The starting design is a 64-residue minibinder with a strand-rich body and a helix near its end, and it finds no reliable placement on its target, a C-type lysozyme inhibitor domain-containing protein from Endozoicomonas. Every structure and binding outcome here is a prediction from a computed interface, not a measurement.

Target sequence: MAEKQSERISTEGSAASNSERKAVTLAYDCEQGFHFIASIESDSNGASAWVFLPGETVKLPVVVSASGAKFSNGKITYWSSKDEALLEYNGKEYKQCKVNRKQSIWEDAKLRGVDFRAVGNEPGWTLEIRNSEQILFVTNYGQDRYTFTAPEPVSNAATGSTEYKASADGNTLLVTLEGKRCDDTMADDESYPTTVTIQFDGRHYMGCGMPLH

Starting design: QYFAKPNRLGSYYFRFGGLILSVYEDDDKNLILNFYDKKDKKHKIKVPQDITFKEIKEIVKEYL

## Step 1: L9N/Y13P/F53Y

With L9N/Y13P/F53Y, computed binding goes up sharply and the binder takes a defined position. Its loop residue Asn9 lies against target His35 and Ile37, while Tyr53, in its helix, meets target His213. Pro13, in the first strand, nestles among target Ile37, Phe52 and Leu111, a hydrophobic patch that plausibly suits a compact nonpolar ring. The mutations share the credit, and the variant becomes the parent sequence.

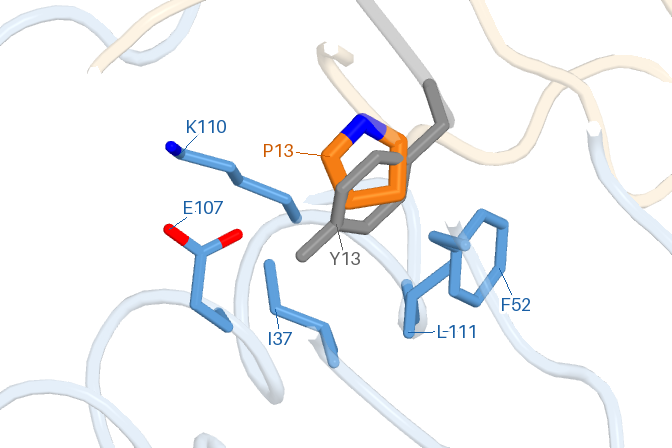
Y13P, with the old side chain in gray, the new one in orange, and target residues, including Ile37, Phe52 and Leu111, in blue. These views use one predicted model apiece and draw its polar contacts as dashes; the description keeps to bonds found in a majority of the models.

## Step 2: N34F/K54D

N34F/K54D is predicted to improve binding. In the binder's third strand, Asn34 only grazes target Thr57, whereas Phe34 rests against it, probably offering a better surface for the threonine methyl group. Helix position 54 has no lasting target contact before or after. The binder also shifts, and its Ile20 leaves target Arg21, so the gain cannot be assigned to Phe34 alone. Both mutations are kept.

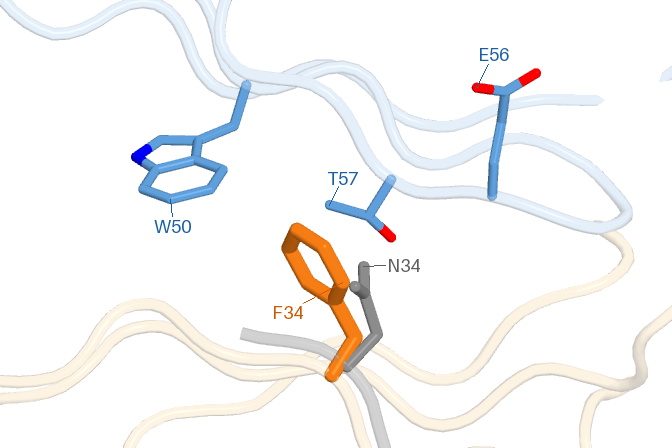
N34F beside target Trp50, Glu56 and Thr57.

## Step 3: R8M/I20K/Y24L/F34Y

R8M/I20K/Y24L/F34Y ranks far lower, and the binder can no longer be placed reliably. In the parent sequence, loop residue Arg8 forms a salt bridge with target Asp29, and Phe34 covers target Thr57. From the second strand, Tyr24 lies over target Gly55 and Glu56, and Ile20 sits among target Trp50, Phe52 and Leu111. A charged lysine in that hydrophobic site is a likely liability, though it is not tested alone.

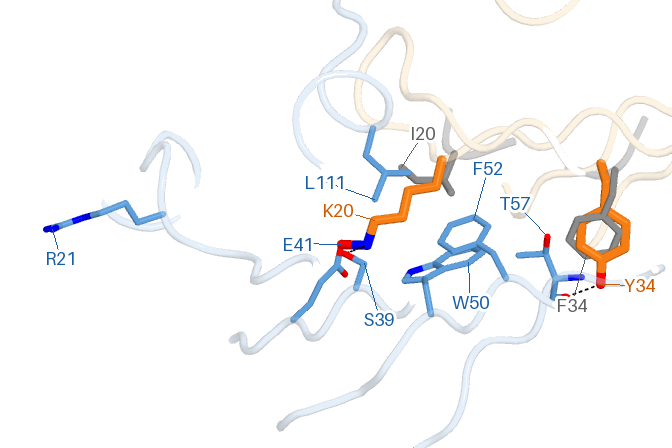
I20K and F34Y near target Trp50, Phe52, Thr57 and Leu111.

## Step 4: F14E/I20A/Y24S/F34A

Predicted affinity falls steeply with F14E/I20A/Y24S/F34A, again leaving no dependable placement. Shrinking binder Ile20, Tyr24 and Phe34 presumably strips away much of the surface that covers the target from Trp50 to Thr57. Glu14 also puts a charge in the first strand, where phenylalanine brushes target Lys110, Leu111 and His213.

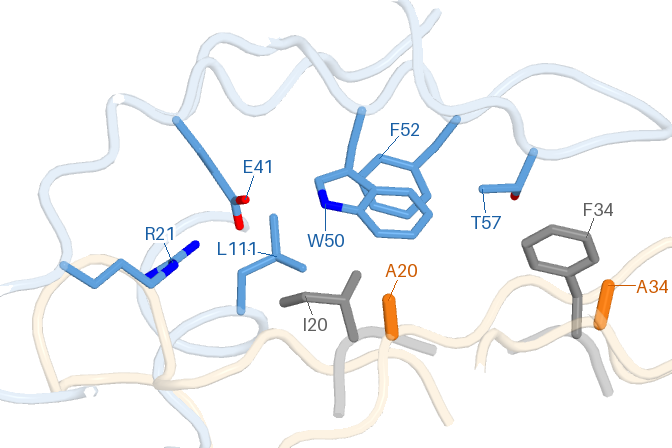
I20A and F34A near target Trp50, Phe52 and Thr57, with the variant laid onto the earlier design's pose.

## Step 5: N7L/K42Q

N7L/K42Q ranks about level with the parent sequence and is not adopted. The binder's loop residue 7 gives up faint contacts with target Gln103, Glu107 and Lys110, while position 42, in the fourth strand, still has no steady partner. As the binder shifts, its Tyr12 reaches target His213 and its Arg8 loses the salt bridge to target Asp29, which suggests that this bridge is dispensable.

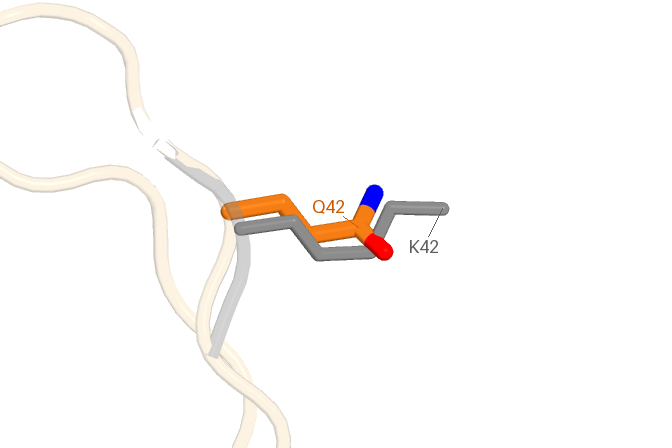
K42Q, with no target residue close enough to be drawn.

## Step 6: F14W/Y24A/E25Q/Y53R

F14W/Y24A/E25Q/Y53R is markedly inferior by the score. Binder Trp14 reaches target His213, and Arg53 gains a salt bridge to target Asp115. However, Ala24 keeps target Gly55 but loses Glu56, and Gln25 merely skims Gly55 as before. In the shifted complex, binder Asn9, Pro13 and Arg15 lose packing against target Ile37, Leu111 and Arg112, respectively. New polar contacts apparently fail to make up for the lost packing.

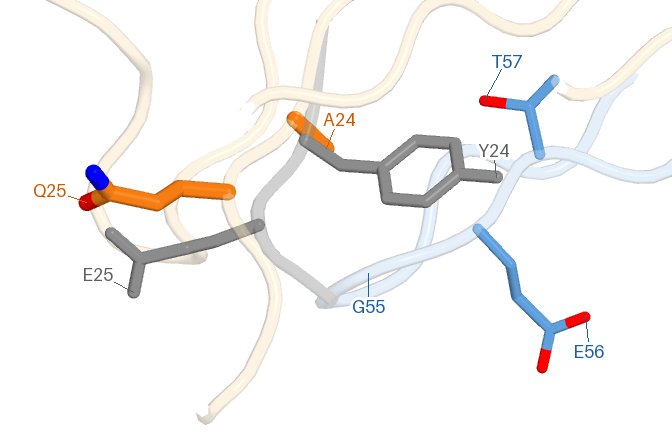
Y24A and E25Q beside target Gly55, Glu56 and Thr57.

## Step 7: N7L/S22A/Y36E

Computed binding goes down substantially with N7L/S22A/Y36E. In the binder's second strand, Ala22 touches target Phe52 and Thr57 but cannot make serine's hydrogen bond to the latter. Glu36, in the third strand, stays against target Trp50, and Leu7 remains marginal. The binder moves: its Phe34 gains target Trp50, while its Asn9 loses target Ile37 and its Ile20 loses target Leu111. These changes do not clearly explain so large a drop.

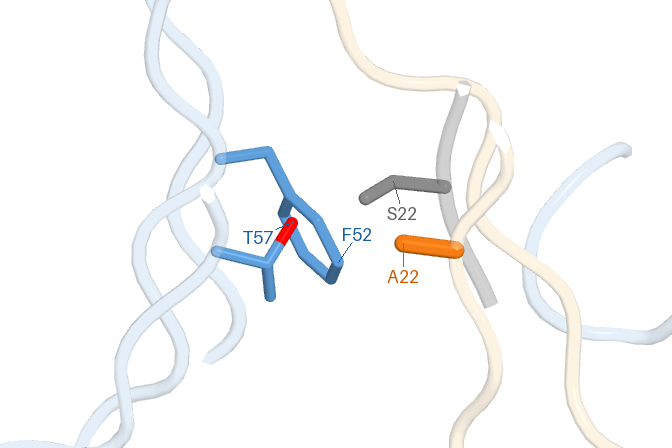
S22A next to target Phe52 and Thr57.

## Step 8: F14H/L21F/S22T/F34Y

The variant F14H/L21F/S22T/F34Y ranks much lower. Binder His14 meets target Lys110, Gly113, Leu212 and His213, and His14 and Tyr34 hydrogen-bond to the target backbone at Val114 and Thr57, respectively. Against this, binder Thr22 loses target Phe52 and the hydrogen bond to Thr57, and Phe21 loses leucine's slight touch on Phe52. The binder shifts, parting its Arg15 from target Arg112 and its Tyr24 from target Glu56. A poorer fit along the second strand may outweigh the additions.

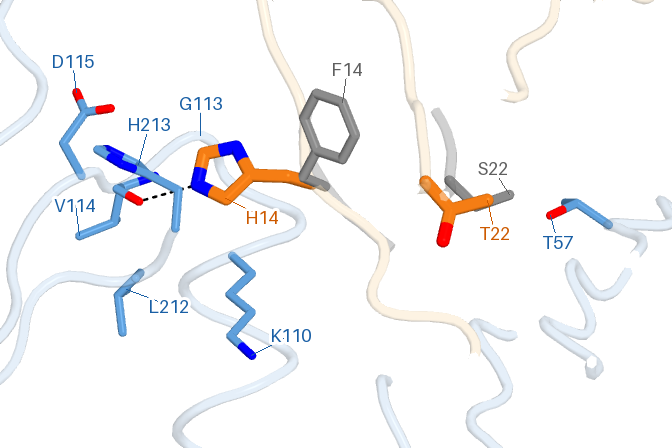
F14H and S22T with target Thr57, Lys110, Val114 and His213.

## Step 9: Y2R/S22A/Y36E/K42Q

Predicted affinity rises with Y2R/S22A/Y36E/K42Q, which becomes the parent sequence. Binder Glu36 keeps the contact with target Trp50 and adds a salt bridge to target Lys59, which tyrosine cannot form. Gln42 lightly touches the same pair, Ala22 stays on target Phe52, and Arg2, in a loop, has no stable contact. Binder Phe34 gains target Trp50, while Ile20 loses target Leu111. S22A and Y36E also appear in step 7, without the salt bridge, so their value seems to depend on the accompanying mutations.

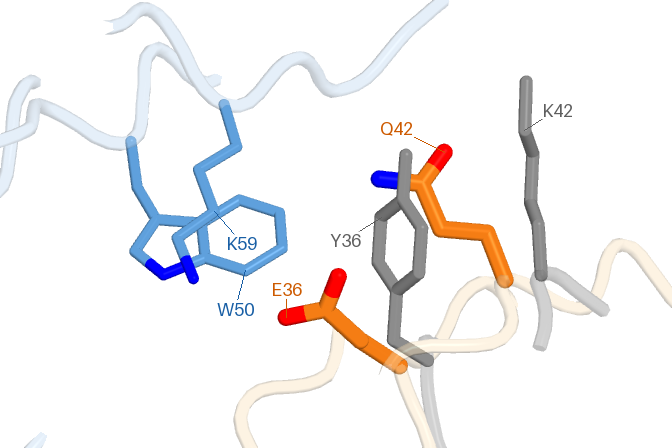
Y36E and K42Q beside target Trp50 and Lys59.

## Step 10: F3N/P13V/E36D

F3N/P13V/E36D is predicted to impair binding. Each mutation removes a contact: the binder's loop residue 3 leaves target His213, Val13 loses target Ile37, and Asp36 loses the salt bridge to target Lys59. Aspartate keeps the charge but is one methylene shorter, perhaps too short to reach. Binder Ser11 also leaves target Phe52, and new contacts from binder Arg2 and Phe14 to target His213 seem not to compensate.

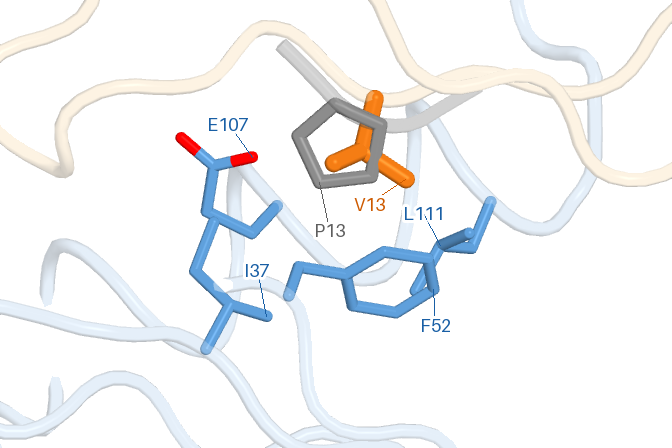
P13V among target Ile37, Phe52 and Leu111.

## Step 11: R8M/N9F/Y12L/E36D

With R8M/N9F/Y12L/E36D, the design is far inferior by the score. The binder shifts, and its Met8 and Phe9 hold none of the loop's former contacts with target Asp29, His35 and Ile37. Leu12, in the first strand, lacks the hydroxyl that likely makes tyrosine's hydrogen bond to the backbone of target Leu212, and it only grazes target Lys110. Binder Asp36 again misses target Lys59.

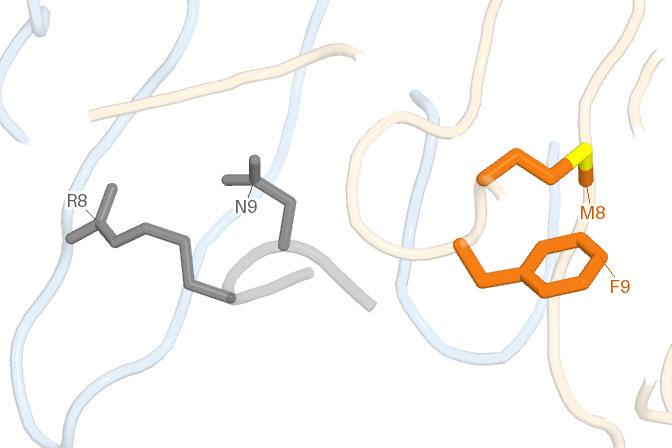
N9F and R8M, with the old binder laid onto the new pose and no target residue close enough to be drawn.

## Step 12: F3E/R8L/N9G/E36F

F3E/R8L/N9G/E36F sends computed binding well down. Binder Glu3 and Leu8 make no persistent contact, and Gly9, lacking a side chain, only brushes target His35 and Pro54. Phe36 keeps target Trp50 but has no charge to offer Lys59. A new salt bridge from binder Lys57 to target Asp115 appears insufficient to offset these scattered losses.

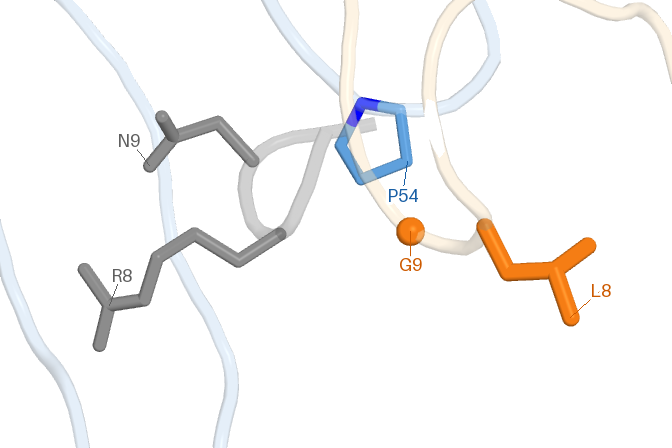
N9G and R8L near target Pro54, with the old binder laid onto the new pose.

## Step 13: P6E/S11V

Predicted affinity holds steady with P6E/S11V, and the parent sequence stays. Both positions lie in a binder loop: residue 6 has no lasting contact, while Val11 extends serine's contact with target Phe52 to Leu53. Other changes may cancel out, as binder Asn9 gains a hydrogen bond to target Glu107, Phe3 leaves target His213, and Arg15 nears the like-charged target Arg21.

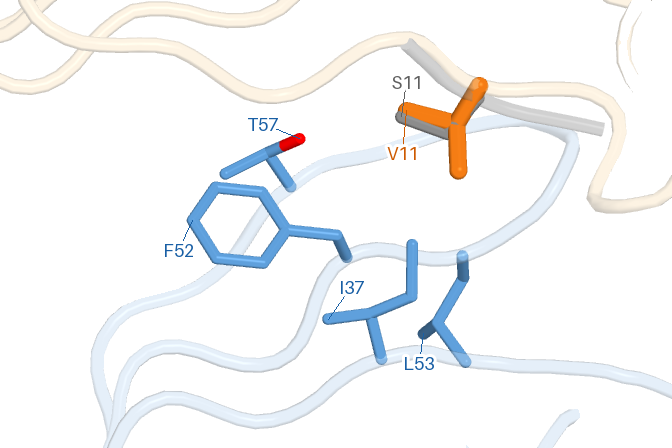
S11V near target Ile37, Phe52, Leu53 and Thr57.

## Step 14: S11V/I51T

S11V/I51T ranks lower. Binder Val11 meets target Phe52 just as serine does, loop position 51 has no steady contact in either form, and Arg8 even gains a hydrogen bond to target Gln103. The contacts do not explain the decline. Since valine is tolerated in step 13, I51T may act through the binder's own fold, but this is untested.

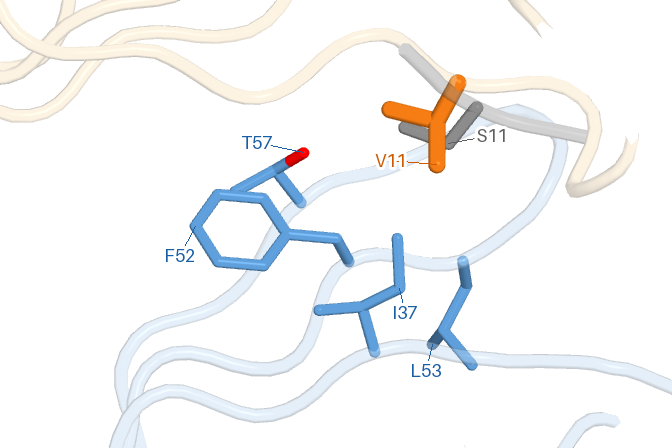
S11V beside target Phe52 and Leu53.

## Step 15: G10E/F14N/E36Y

G10E/F14N/E36Y is predicted to impair binding severely. Restoring binder Tyr36 removes the salt bridge to target Lys59, while Asn14 trades light contact with target Lys110 and Leu111 for a hydrogen bond to His213. Binder Glu10 only skims target His35 and Pro54, but nearby Arg8 loses target Asp29 and His35. Replacing a flexible glycine may have disturbed this loop.

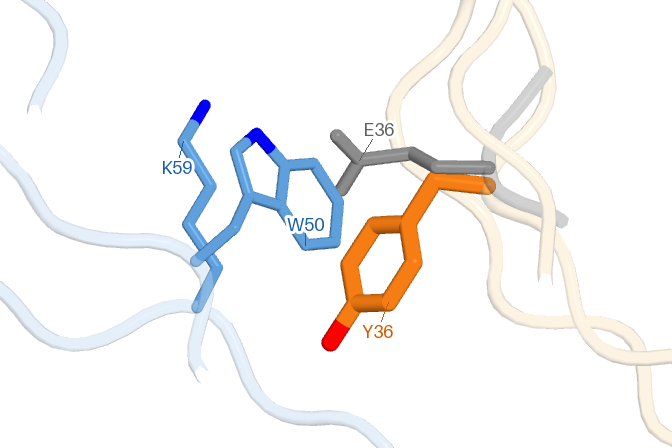
E36Y beside target Trp50 and Lys59.

## Step 16: R8L/N9S

R8L/N9S leaves computed binding essentially unchanged and is not carried forward. Binder Leu8 gives up the salt bridge to target Asp29 and the hydrogen bond to His35, yet still leans on His35. Binder Ser9 touches target His35, Phe36 and Ile37. Set beside steps 11 and 12, this suggests that keeping the loop against the target strand matters more than the arginine's charge.

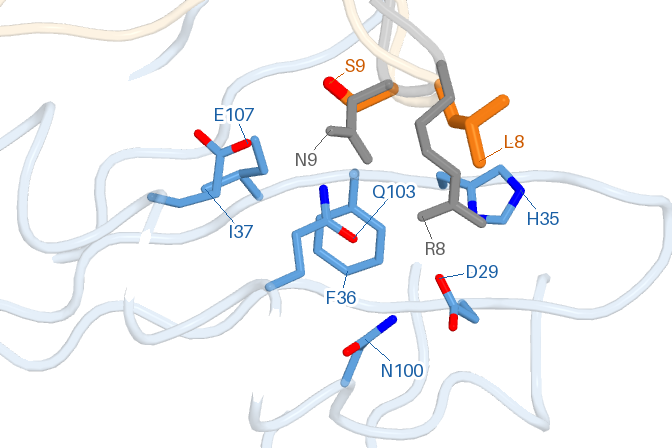
R8L and N9S near target Asp29, His35, Phe36 and Ile37.

## The resulting design

The best design is that of step 9, carrying Y2R/L9N/Y13P/S22A/N34F/Y36E/K42Q/F53Y/K54D. It ranks far higher than the start, and its interface is predicted with confidence.

Final design: QRFAKPNRNGSYPFRFGGLILAVYEDDDKNLILFFEDKKDKQHKIKVPQDITYDEIKEIVKEYL

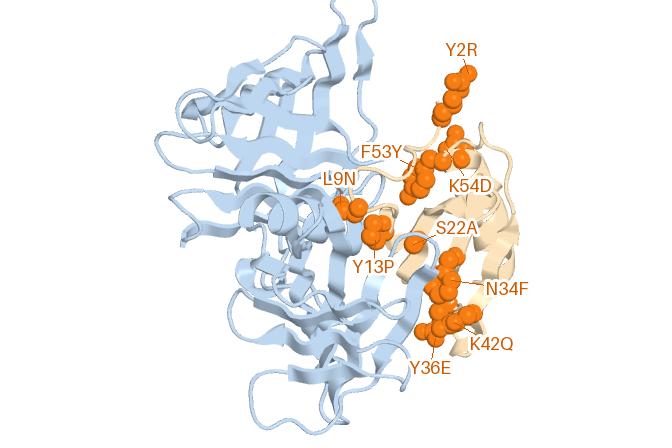
The whole final complex, with the target in pale blue, the binder in pale orange, and side chains that differ from the start as orange spheres.

The predictions favor a binder that covers the target's hydrophobic Ile37, Trp50, Phe52 and Leu111 and the adjoining stretch from Gly55 to Thr57. On the binder, this calls for compact proline at 13, aliphatic isoleucine at 20, a small residue at 22, and aromatic Tyr24 and Phe34.

Around that core, the favored binder has a glutamate at 36 that can reach target Lys59, and a small polar residue at 9 against target His35 and Ile37. Arginine at 8 pairs with target Asp29, although leucine serves alongside Ser9. Binder Phe3 meets target His213, Tyr12 meets target Lys110 and Leu212, and Arg15 holds the target helix from Lys110 to Arg112, partly through backbone hydrogen bonds.

The predictions disfavor variants that shrink binder residues 20, 24 or 34, put a charge at 20, replace Phe14 or Glu36, or pull the loop at 8 and 9 away from the target. Extra polar contacts at the rim do not rescue those that lose packing. Because every step combines mutations, these preferences are inferences from patterns across variants.